Biochemist: The target is bifunctional 4-hydroxy-2-oxoglutarate aldolase/2-dehydro-3-deoxy-phosphogluconate aldolase from Bacteroidota.

Target sequence: MTQHEIAALVKQTGFMPLFTHTDVTVCKNVLKASYDAGVRLFEFTNRNENSFDIFIELRKYCSQSLPGMILGIGTIKNGQQAEQFIHAGADFLISPLINHEIHEVSSKHKKLWMPGCATPSDIGMAENWGINIVKIFPAKQLGGPAFIKAVKAVFPNMQFMTTGGVEPTQDDISSWFKSGVAAVGIGSQLFPPDWLADNQYEKVTEHVKNIIGYIDNARK

Starting minibinder: SVDPVDDPIARVLRLASKANLQGATLEEFKAELRALLDRYAREHPDGAPAGATEEQRRRSKANQAEIRRILETAEDVDELFERLRALYLQ

Structural biologist: Every structure and every effect on binding here is a computational prediction, not a measurement.

Biochemist: Take the binder edit F29M first. Does binding to the target drop?

Structural biologist: No, predicted binding climbs sharply, and this becomes the parent sequence. Position 29, in helix 2, makes no lasting target contact with either side chain. Elsewhere, binder D78 gains a salt bridge to target K108 and binder R85 settles against target A88, while binder Q90 loses a backbone hydrogen bond to target Q64. The flexible methionine may act indirectly, adjusting how the helices sit.

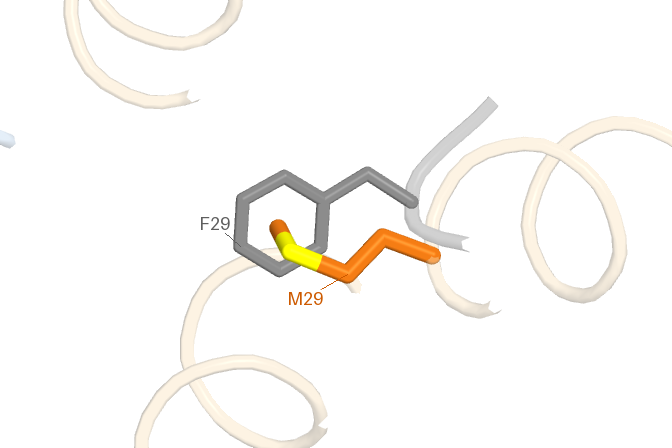
F29M is shown with the old side chain gray and the new one orange, with no target residue, blue in these close-ups, near enough to draw. These views use one predicted model apiece and draw its polar contacts as dashes; only those that persist from model to model count as bonds in the text.

Biochemist: Does L21W reduce the binder's affinity?

Structural biologist: Yes, predicted affinity falls steeply. In helix 1, leucine lies against target Q80 and Q84, and its backbone hydrogen-bonds to Q80. Tryptophan keeps all that and adds a hydrogen bond to Q80, so the contacts don't explain the loss. Its large ring may simply fit less comfortably.

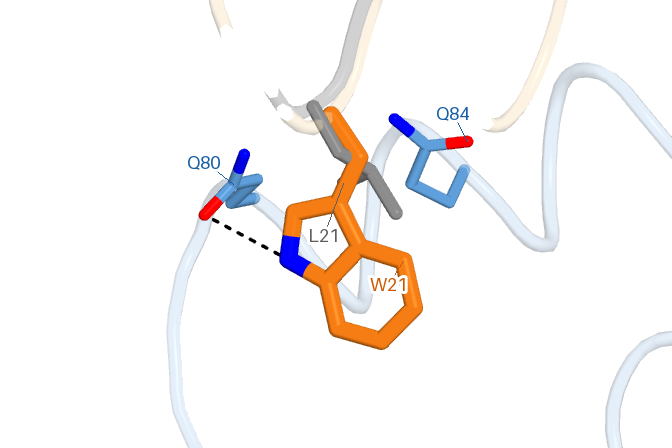
L21W is shown with target Q80 and Q84.

Biochemist: Does the binder do better with D78L, R85K and L89Y?

Structural biologist: No, it is predicted to bind far worse. All three sit in helix 4. In the parent sequence, D78 hydrogen-bonds to target H87 and pairs with K108, R85 hydrogen-bonds to the target's H87 backbone and touches A88 and G89, and L89 rests on target R59 and K60. The variant cannot be placed reliably on the target, so its contacts are unknown, and no single edit takes the blame.

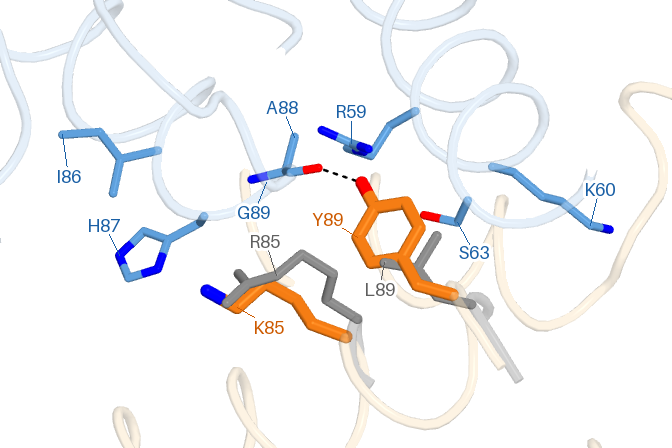
L89Y and R85K are shown with target R59, K60, S63 and I86 through G89.

Biochemist: Would a design with S17R, D78N and F81I outcompete the parent sequence?

Structural biologist: No, it is expected to lose badly. Binder S17, in helix 1, touches target F52 and hydrogen-bonds to Q84, while binder F81, in helix 4, leans on target H87. The new binding arrangement is too uncertain to read. Crowding by arginine, removing the charge that pairs with target K108, or losing the aromatic ring could each contribute.

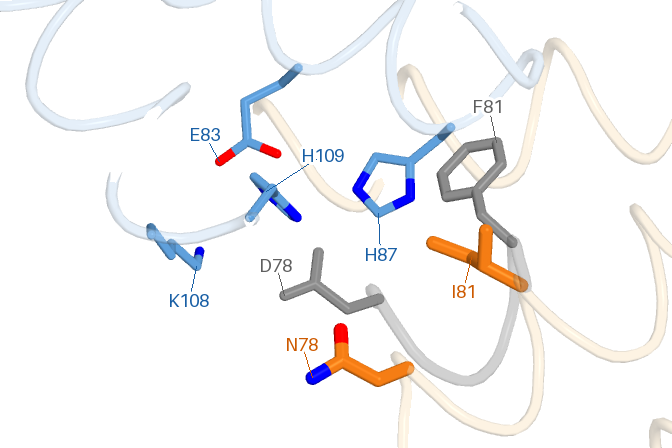
D78N and F81I are shown with target E83, H87, K108 and H109.

Biochemist: With A10V, A48V and Q56E, does binding match, exceed or fall short of the parent sequence?

Structural biologist: It roughly matches in the prediction, so the edits aren't kept. None of the original residues holds a target contact. Valine 10, in helix 1, only grazes target I56, while loop position 48 and position 56 in binder helix 3 stay uninvolved. Binder Y88 gains a backbone hydrogen bond to target K60, and binder R14 leaves target I56.

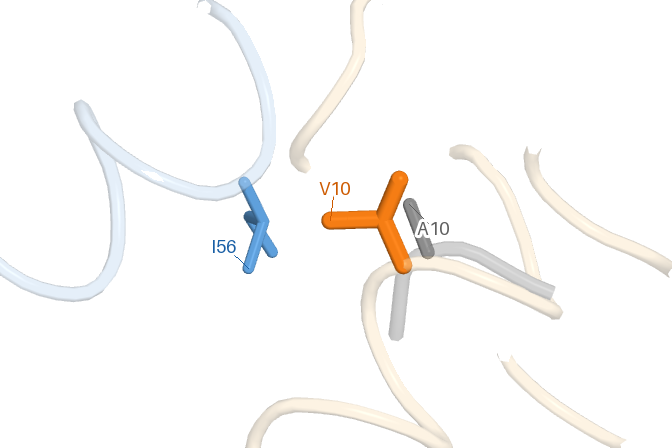
A10V is shown with target I56.

Biochemist: Judge N20H on its own. Does binding drop?

Structural biologist: No, computed binding holds steady, and the parent sequence stays. This helix 1 asparagine just brushes target E83 and H87, whereas histidine hydrogen-bonds to E83. A new hydrogen bond often replaces bonds to water, which may be why it brings no clear gain.

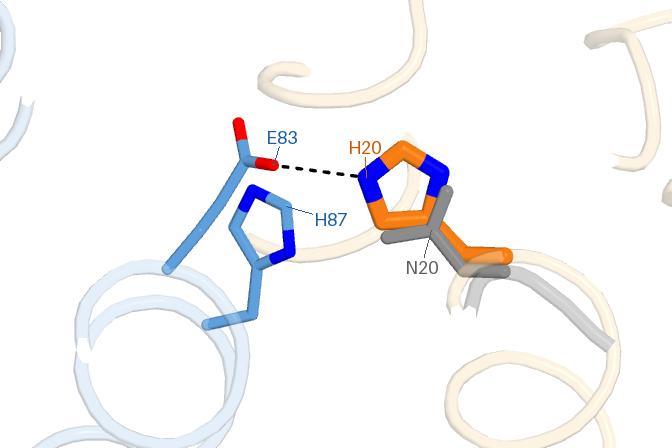
N20H is shown with target E83 and H87.

Biochemist: Does combining N20H with L21F and K61R reduce affinity?

Structural biologist: Yes, modelled affinity decreases. Histidine again bonds to target E83, and position 61, in helix 3, stays out of the interface. Phenylalanine keeps leucine's contacts with target Q80 and Q84. Since N20H alone is neutral and tryptophan also fares poorly, I suspect position 21 disfavors aromatic rings, though L21F isn't isolated.

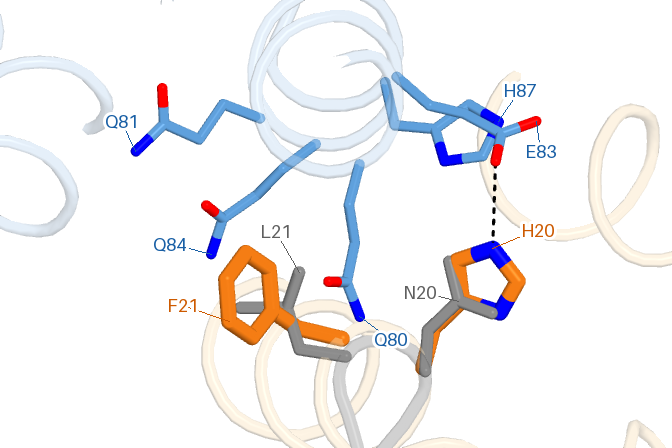
L21F and N20H are shown with target Q80, Q81, E83, Q84 and H87.

Biochemist: Does the binder hold the target better with Y88F?

Structural biologist: No, predicted binding is far worse. Both rings, in helix 4, lie against target I56 and K60, but phenylalanine lacks the hydroxyl that hydrogen-bonds to the I56 backbone. Binder R85 also loses its contact with target A88, and binder L89 its contact with target K60. The hydroxyl may help position this end of the helix.

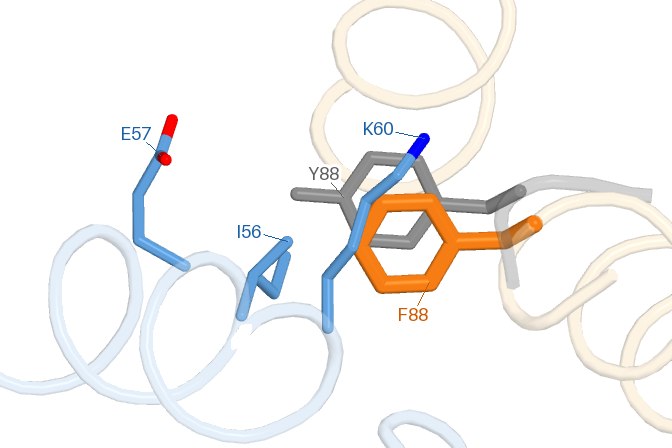
Y88F is shown with target I56, E57 and K60.

Biochemist: Would N20H, T25S and R83Q together outcompete the parent sequence?

Structural biologist: Plausibly not; they are predicted to be evenly matched, so nothing carries forward. Histidine again turns a glancing contact into a hydrogen bond with target E83. Binder positions 25, in a loop, and 83, in helix 4, have no stable target partner before or after.

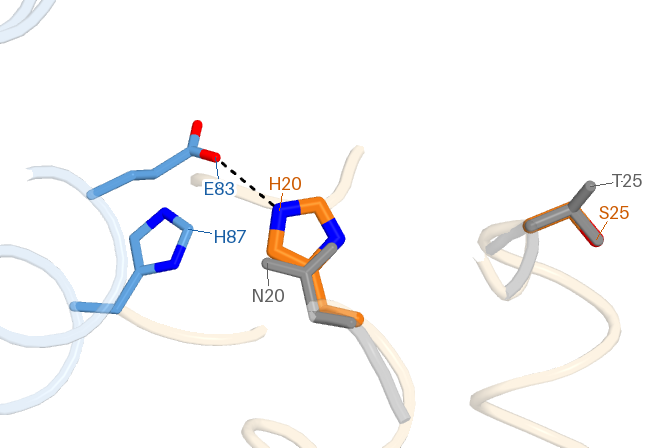
N20H and T25S are shown with target E83 and H87.

Biochemist: Does a design with S17V, R39E and V77I retain, exceed or fall short of the parent sequence's binding?

Structural biologist: It is predicted to fall short. Valine 17 touches target F52, Q84 and H87 but cannot make serine's hydrogen bond to Q84. Position 39, in helix 2, stays unengaged, and position 77, in helix 4, loses a faint contact with target H87. Binder D78 loses its bonds to target H87 and K108, and binder R85 leaves target A88, although binder Y88 gains a backbone hydrogen bond to target K60. The lost polar contacts may outweigh the added packing.

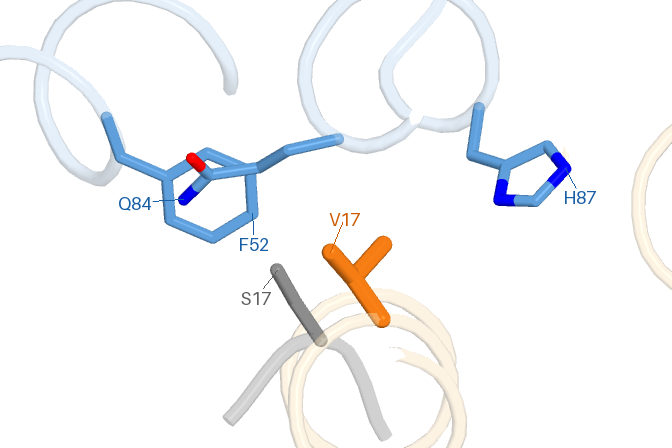
S17V is shown with target F52, Q84 and H87.

Biochemist: Consider A65E. Does binding drop?

Structural biologist: No, it is expected to hold steady, and the edit isn't kept. Neither alanine nor glutamate engages the target from this helix 3 site, so the added charge presumably matters little.

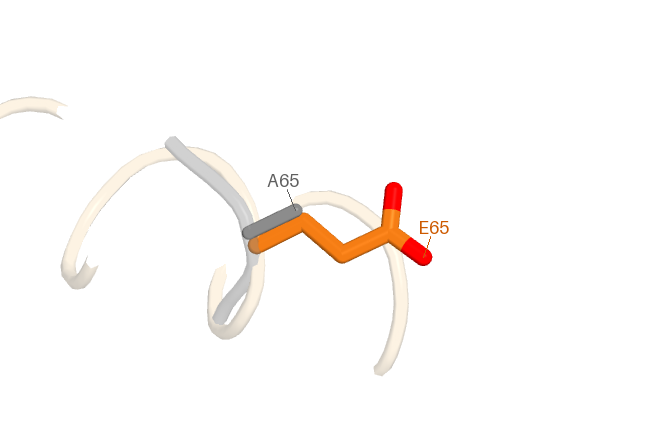
A65E is shown with no target residue close enough to draw.

Biochemist: Do D38A, E75R and R85M reduce affinity?

Structural biologist: No, predicted affinity increases, and all three join F29M in the parent sequence. Positions 38, in helix 2, and 75, in a loop, make no persistent target contact either way. Methionine 85 stays against target A88 but gives up arginine's contact with G89 and hydrogen bond to the H87 backbone. Binder R14 leaves target I56, and binder Y88 loses its hydrogen bond to that residue, so that bond alone may not explain Y88F. These losses don't account for the gain. A nonpolar side chain may suit target A88, or the charge changes elsewhere may help.

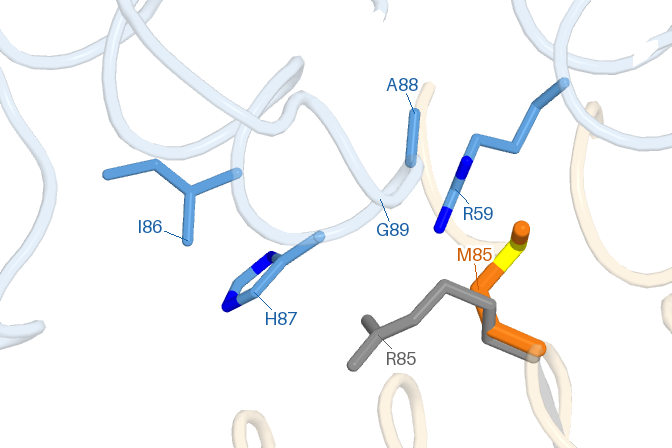
R85M is shown with target R59, I86, H87, A88 and G89.

Biochemist: Does the binder do better with S17V, N20V and M85K?

Structural biologist: No, computed binding is far worse. Valine 17 again trades the hydrogen bond to target Q84 for packing. Binder N20 hydrogen-bonds to target E83 in this parent sequence, whereas valine merely skims target H87. Lysine 85 leaves target A88 and bonds to the I86 backbone. Among other shifts, binder R14 gains a salt bridge to target D53, and binder L21 loses its backbone bond to target Q80. Stripping polar groups from helix 1 may leave this polar patch poorly matched, though the lysine could also matter.

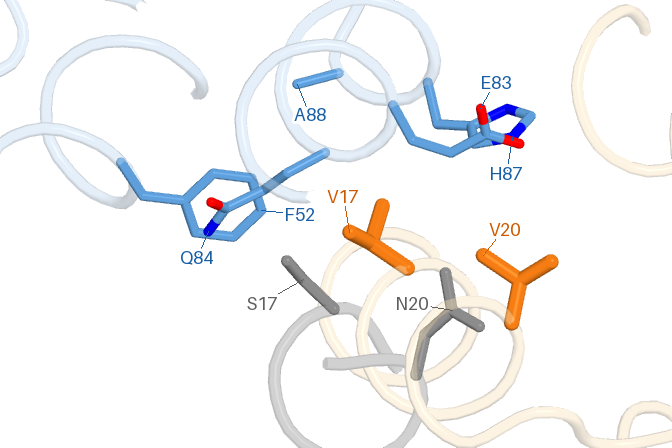
S17V and N20V are shown with target F52, E83, Q84, H87 and A88.

Biochemist: Would R11L, N20H and M85R outcompete the parent sequence?

Structural biologist: No, that design is predicted to lose. Position 11, in helix 1, has no regular target partner either way, and histidine 20 preserves the bond to target E83. Arginine 85 regains the target's H87 backbone and G89, while binder R14 and Y88 recover their lost interactions with target I56. The decline despite these contacts fits a preference for methionine at 85, without proving it.

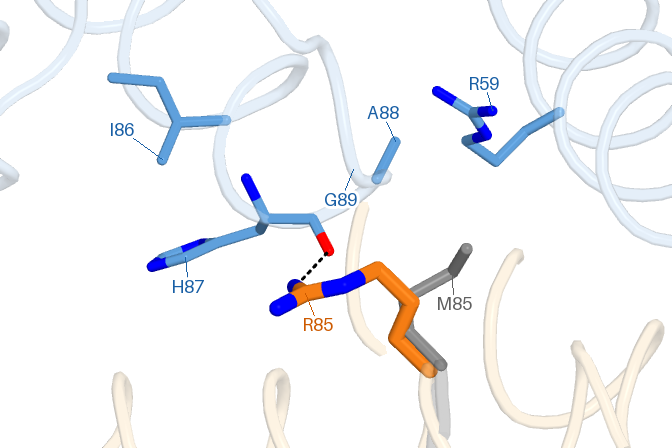
M85R is shown with target R59, I86, H87, A88 and G89.

Biochemist: With R14F, M85R and Y88P, does binding match, exceed or fall short of the parent sequence?

Structural biologist: It falls far short in the prediction. Binder R14, in helix 1, had lain against target F52 and D53, M85 against target A88, and Y88 against target I56 and K60. No dependable bound structure emerges for the variant. Proline removes the ring and tends to disrupt helices, making it a plausible contributor, but the edits can't be separated.

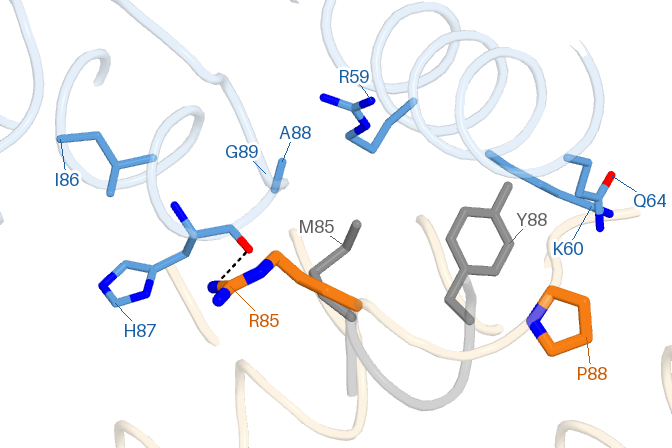
M85R and Y88P are shown with target R59, K60, Q64 and I86 through G89.

Biochemist: Which design comes out best overall?

Structural biologist: The one carrying F29M, D38A, E75R and R85M. It is predicted to bind far better than the start, with a confidently modelled interface.

Final sequence: SVDPVDDPIARVLRLASKANLQGATLEEMKAELRALLARYAREHPDGAPAGATEEQRRRSKANQAEIRRILETARDVDELFERLMALYLQ

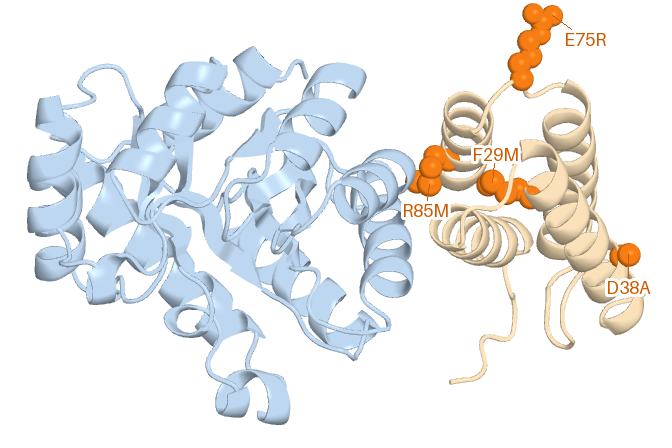
The whole final complex is shown with the target pale blue, the binder pale orange and side chains that differ from the start as orange spheres.

Biochemist: What does this target want from a binder?

Structural biologist: The predictions favor an interface carried by binder helices 1 and 4, with loop residue D7 pairing with target K60. In helix 1, L13 meets target I56 and R14 covers target F52 and D53. The apparent preferences are a small polar serine at 17 for target Q84, asparagine or histidine at 20 for target E83, and leucine at 21 against target Q80 and Q84.

In helix 4, they favor keeping aspartate at 78 for target H87 and K108, phenylalanine at 81 on target H87, methionine at 85 on target A88, tyrosine at 88 on target I56 and K60, and leucine at 89 along target R59 and K60. Away from the interface, they favor methionine at 29.

Single edits support binder L21, M29 and Y88 most directly; the other preferences are more tentative. The predictions argue against aromatic rings at 21, removing the hydroxyl at 88 and, less certainly, valine at 17 or lysine at 85, even where a replacement adds contacts.